Substitutions in a nanobody designed against hydroxymethylpyrimidine pyrophosphatase

The starting design was a nanobody (VHH) set against a helix, a loop and the following strand of hydroxymethylpyrimidine pyrophosphatase from Actinomycetes. Every binding outcome here rests on a computed assessment of a predicted structure, not on measurement.

Target sequence: MTGPRLTLSELPKVWIVDLDGVVFRHNAYLGGDDEVLDGAAGFWAQIAPDDVVVVMTGRPESERARTLDLLARLGLRVDRAMFGLPLGERVVVNDAKPSGLPTAYAVNLPRDRGLGGLRVDIDPAL

Starting nanobody: EVQLVESGGGLVQPGGSLRLSCAASDYTFSTLVMGWYRQAPGKGREFVAAISSDGRTGYADSVKGRFTISRDNSKNTVYLQMNSLRAEDTAVYYCAAIDRSSDRLTYWGQGTQVTVSS

The two are predicted to dock like this:
Amino acid sequence: MTGPRLTLSELPKVWIVDLDGVVFRHNAYLGGDDEVLDGAAGFWAQIAPDDVVVVMTGRPESERARTLDLLARLGLRVDRAMFGLPLGERVVVNDAKPSGLPTAYAVNLPRDRGLGGLRVDIDPAL
Amino acid sequence: EVQLVESGGGLVQPGGSLRLSCAASDYTFSTLVMGWYRQAPGKGREFVAAISSDGRTGYADSVKGRFTISRDNSKNTVYLQMNSLRAEDTAVYYCAAIDRSSDRLTYWGQGTQVTVSS
């Protein structure tokens, strides 16, 4: 087992995804063109149509149009986006199910290793 | 709010061609990124092609060289020319609009069925 694993329900989900260091090589866009990291297409392929994809990024708002345009041309669908975010931690707070099952997850990927190491399994019983 | 209506789907034999159209209801069409996705039974919704407001395009590897996306801003319409069709192209094809200035970025059409079968 060489990477993080999530076991999730079939219910429609919100995917909150960072860009630099996760989808694109960190800071490569400053030198010209963005470089897409391994596994982005595969990760997006498992996202259900009813799921919502939210991008969270420290890229300034001045990069919004170019960044979203590129994501669209790569087929990396985005439903909502937050630009200009501060550089510190990204923290999610949610309530657990009455059974005690978690409803909030966080995954910290090594910078520039991409999404190929993240495994998502759907368990219909959850 | 952008409303999208696809047309041009149908039944075609392998090797044939179809042209899909998607009419948009938004006055700001020229600023939208337009695209096509598809969904076959039992499968996820798959990216096919997109075209930026300035005309730059992107394609899924599976359709590159066979499909061409284009837009006509005077008619608020995006097109997908599909050539050399194969059985694996059978799907419901959805038009997508990306309004990069909106809080809700992506809008979808209702889809049009394309069936490639002998």

Residues are numbered sequentially along each chain, not by an antibody scheme. In CDR3, L105 lay against target L68, V78, D79 and R80 and paired its backbone with that of D79. Nearby, binder T106 hydrogen-bonded to the target V78 backbone, binder R104 rested on target R80, and binder I98 and R100 met the helix. In CDR2, S52 and R56 engaged target D69 and R73. Framework residues R45, F47 and W108 covered target P49, R73 through G75, and R77, respectively.

Each variant was compared with its parent, the best design up to that point.

1. R100→T with L105→R, both in CDR3, made predicted binding much weaker. The variant could not be placed reliably, so its contacts were unknown. Arginine at 105 may have suited the nonpolar target L68 and V78 poorly, but this variant could not separate the two substitutions.

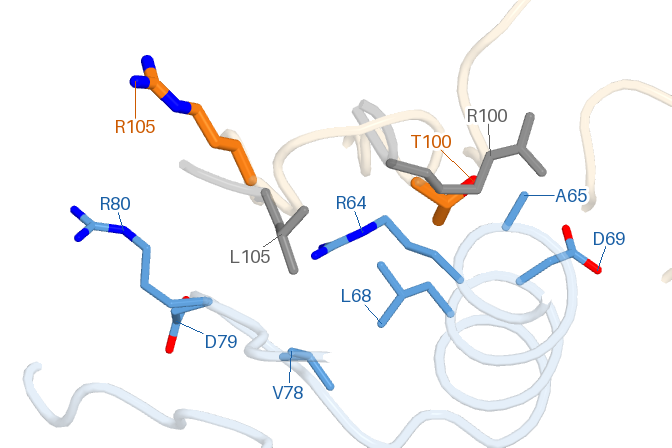
R100→T and L105→R near target R64, L68, D69, V78, D79 and R80, with old side chains gray, new ones orange and target residues blue. Dashes in these pictures mark polar contacts in a single prediction; a bond that most other predictions lack is treated as absent in the text.

2. The CDR2 pair S52→M and R56→T was computed to be unfavorable. Methionine lay against target D69, A72 and R73 but lacked serine's hydrogen bonds to D69 and R73. Threonine gave up a salt bridge to target D69 and only grazed R73, which also lost contact with binder F47. The missing polar bonds may have mattered, though neither substitution could be blamed alone.

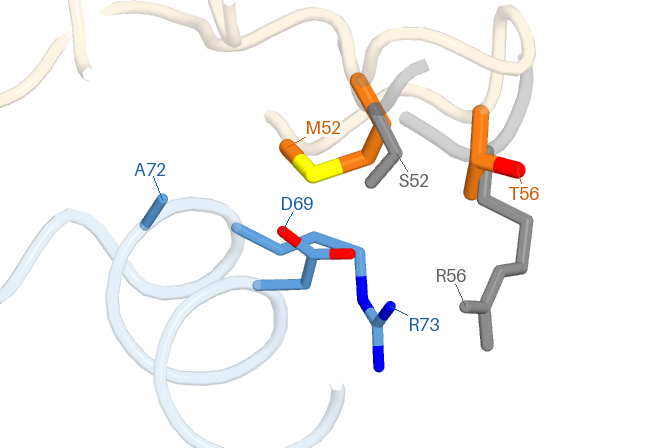
S52→M and R56→T beside target D69, A72 and R73.

3. Combining R100→T with D103→A in CDR3 brought a predicted gain, and this variant became the parent. T100 kept the backbone hydrogen bond to target R64 and contact with L68, while releasing A65 and D69. Binder V33 now reached target D69, and binder S102 formed a backbone hydrogen bond to target R64. Position 103 remained at the fringe of target D79 and R80. The smaller side chains may together have let the loop settle better. The result also cast suspicion on L105→R in the first variant.

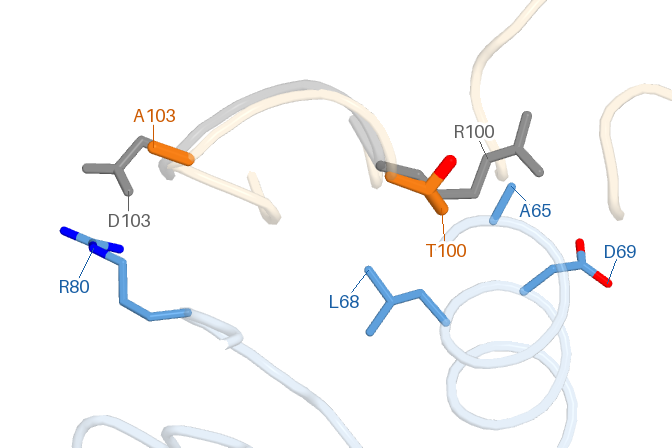
R100→T and D103→A with target A65, L68, D69 and R80.

4. V33→R in CDR1 was predicted to be severely damaging. Valine had fitted against target D69 and A72, whereas the variant had no dependable binding arrangement. Although arginine could in principle pair with D69, it was probably too long for this space.

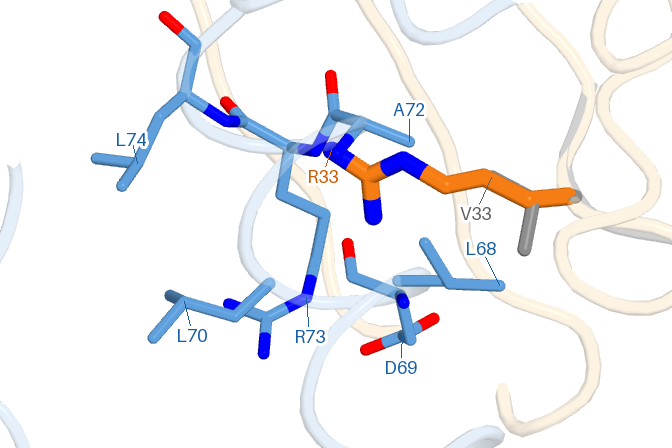
V33→R laid onto the parent's pose, near target L68, D69, A72 and R73.

5. R56→S in CDR2 was predicted to boost binding and was carried forward. Serine still touched target R73, but both the salt bridge to target D69 and the positive charge beside R73 were gone. Relief of that repulsion apparently outweighed the lost attraction, a reminder to judge a salt bridge together with its neighbors.

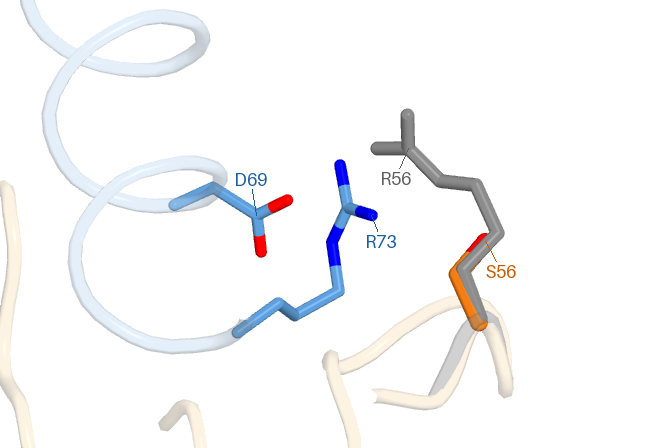
R56→S beside target D69 and R73.

6. With R104→N in CDR3, predicted binding was weaker. Asparagine removed the like-charge pairing with target R80 and hydrogen-bonded to it, but no longer packed against it. Arginines can lie closely together despite their charges, and here that contact seemed worth more than the new bond.

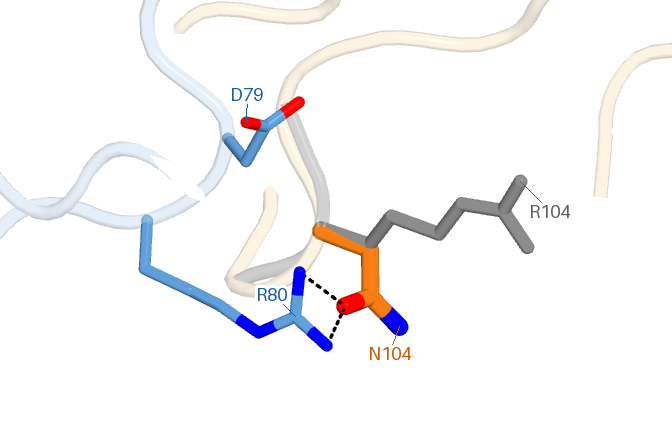
R104→N next to target D79 and R80.

7. At the same position, R104→F produced a large predicted loss. No trustworthy placement emerged to show what replaced the contact with target R80. A rigid ring may have been unable to follow the path of the flexible arginine.

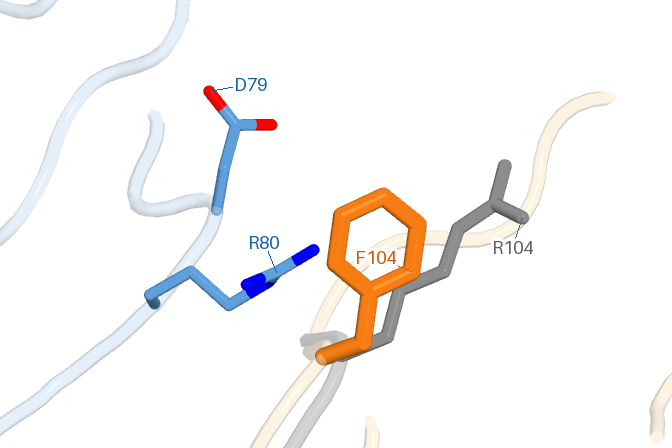
R104→F next to target D79 and R80.

8. I98→F in CDR3 was computed to be favorable and joined the parent. Like isoleucine, phenylalanine rested on target A72, while binder T106 gained a hydrogen bond and close contact with target D79. The broader ring plausibly covered the small alanine better and adjusted the seating of CDR3.

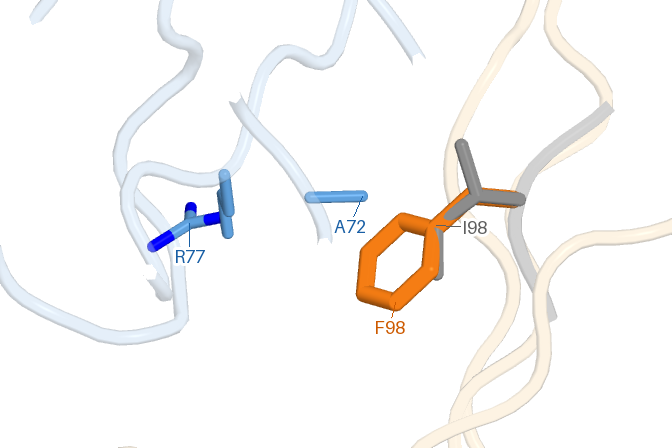
I98→F with target A72 and R77.

9. S52→Y in CDR2 was predicted to diminish binding sharply. Serine had hydrogen-bonded to target D69 and R73, and the tyrosine variant could not be positioned with confidence. Together with the earlier methionine variant, this suggested a site suited to a small polar residue.

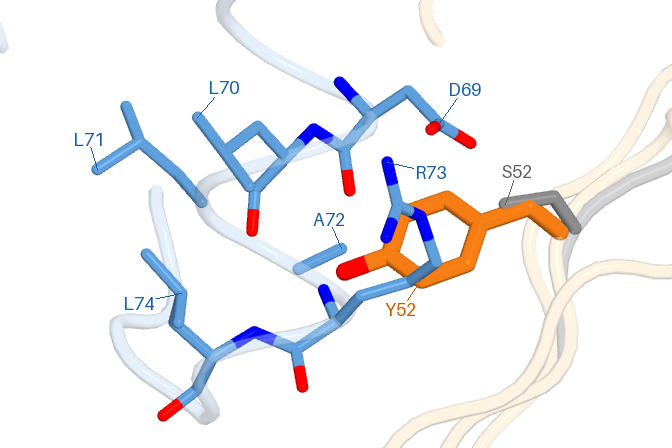
S52→Y laid onto the parent's pose, beside target D69 through L74.

10. T100→Y in CDR3 made predicted binding far weaker. Threonine's only clear contact in this parent was target L68. Tyrosine kept it, touched target D69 and made a backbone hydrogen bond to target R64, but binder V33 lost contact with target A72. The bulky ring may have added local contacts at the expense of the neighboring fit.

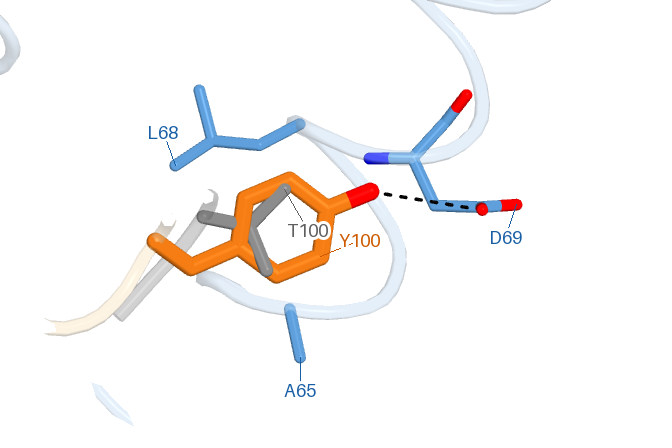
T100→Y against target A65, L68 and D69.

11. R104→Y was computed to be strongly unfavorable. Tyrosine preserved contact with target R80, yet binder T106 no longer packed against target D79. As with phenylalanine, a ring here seemed to disturb the way CDR3 lay on the target.

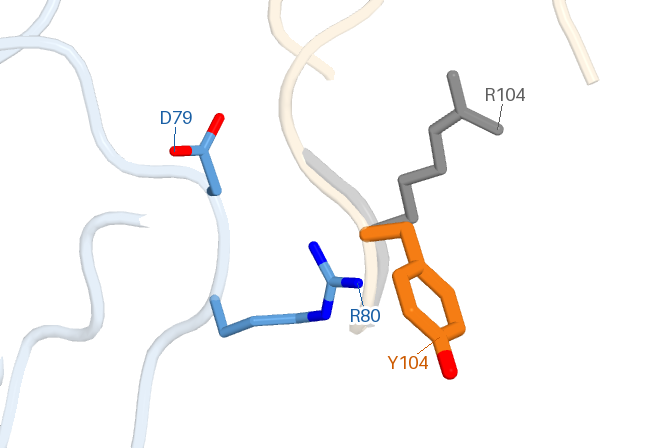
R104→Y beside target D79 and R80.

12. T106→G in CDR3 led to a large predicted loss. Threonine had hydrogen-bonded to the target V78 backbone and to D79, and had nestled against D79. Glycine scarcely reached V78, and a new contact between binder F98 and target R77 did not compensate. Losing the hydroxyl group, and perhaps loosening the backbone, offered a likely explanation.

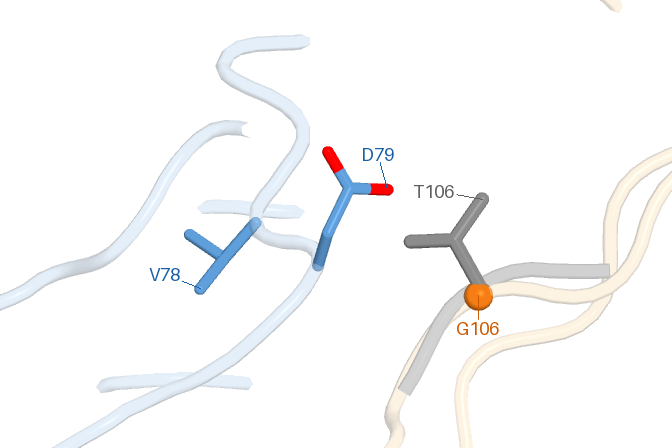
T106→G with target V78 and D79.

13. T100→P was predicted to be highly damaging. Both residues touched target L68, so the contacts did not explain the result. Proline's constrained backbone may have been a poor match for the loop.

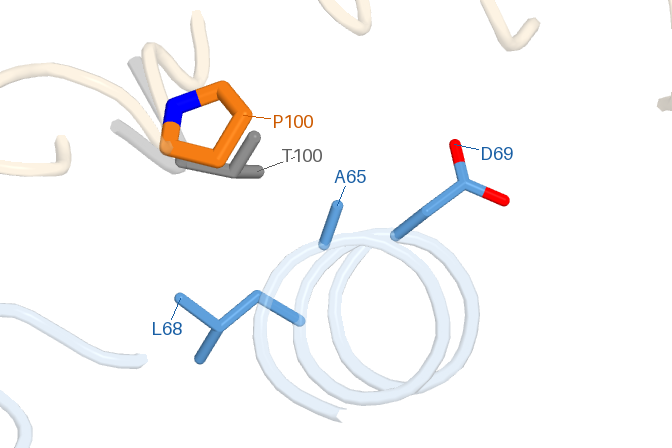
T100→P near target A65, L68 and D69.

14. After G58→Y in CDR2, predicted binding was much weaker. Glycine had only brushed target R73, and the variant yielded no reliable complex. A position with little contact may still lack room for a ring, or depend on glycine's backbone freedom.

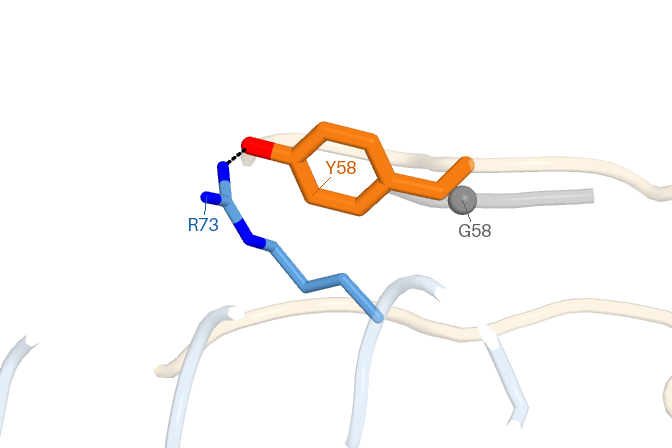
G58→Y beside target R73.

15. The CDR3 pair A103→W and T106→N was computed to be very unfavorable. Tryptophan, like alanine, hardly met target D79 and R80, and asparagine reproduced threonine's contacts with target V78 and D79. However, binder R104 lost its packing against target R80. That may have contributed, but neither substitution was tested alone.

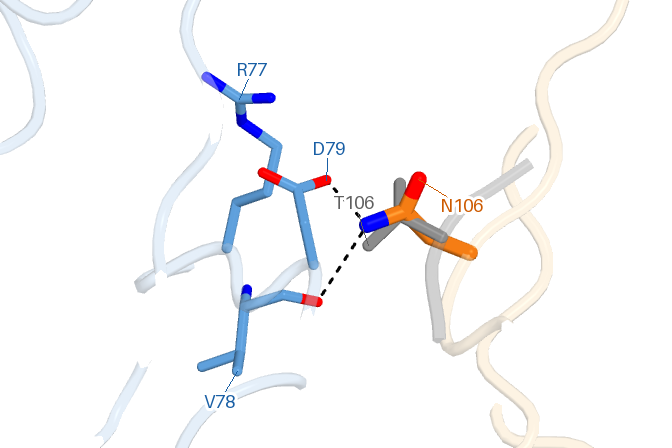
T106→N with target R77, V78 and D79.

16. L105→G in CDR3 was predicted to diminish binding greatly. The backbone hydrogen bond with target D79 survived, but side-chain contact with target L68, V78, D79 and R80 vanished. Binder R104 also came away from target R80, and binder T106 lost its bond to target V78 and its packing against D79. Leucine thus appeared to anchor its neighbors as well as itself.

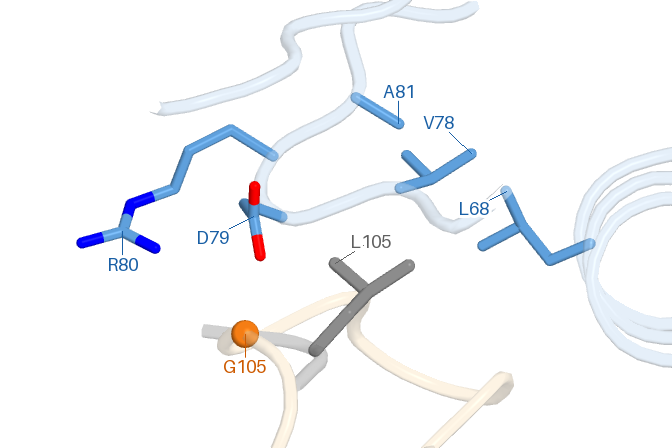
L105→G among target L68, V78, D79, R80 and A81.

The best design was variant 8, carrying R56→S, I98→F, R100→T and D103→A. Its predicted binding was far stronger than that of the starting design. Its interface was modelled with confidence and included a hydrogen bond from framework Y37 to the target G75 backbone.

Final nanobody: EVQLVESGGGLVQPGGSLRLSCAASDYTFSTLVMGWYRQAPGKGREFVAAISSDGSTGYADSVKGRFTISRDNSKNTVYLQMNSLRAEDTAVYYCAAFDTSSARLTYWGQGTQVTVSS

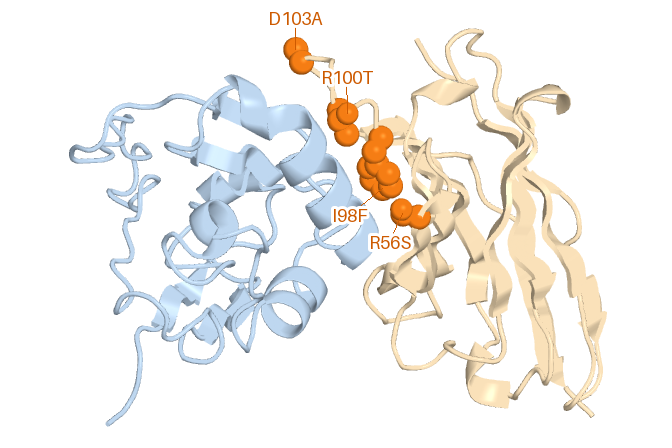
The whole final complex, with the target pale blue, the binder pale orange and side chains that differ from the start as orange spheres.

For this target, the predictions favored a CDR3 anchored along target V78 to R80, with a long, flexible arginine at 104, a nonpolar leucine at 105 and a hydrogen-bonding threonine at 106. Against the helix, they favored binder F98 over target A72, compact residues at binder 33 and 100, and small, uncharged polar residues at binder 52 and 56, facing target R73. Framework Y37, R45, F47 and W108 completed the modelled interface but were never varied. The predictions argued against bulky side chains at binder 33, 52, 58 and 100, proline at 100, asparagine or aromatic rings at 104, and glycine at 105 or 106.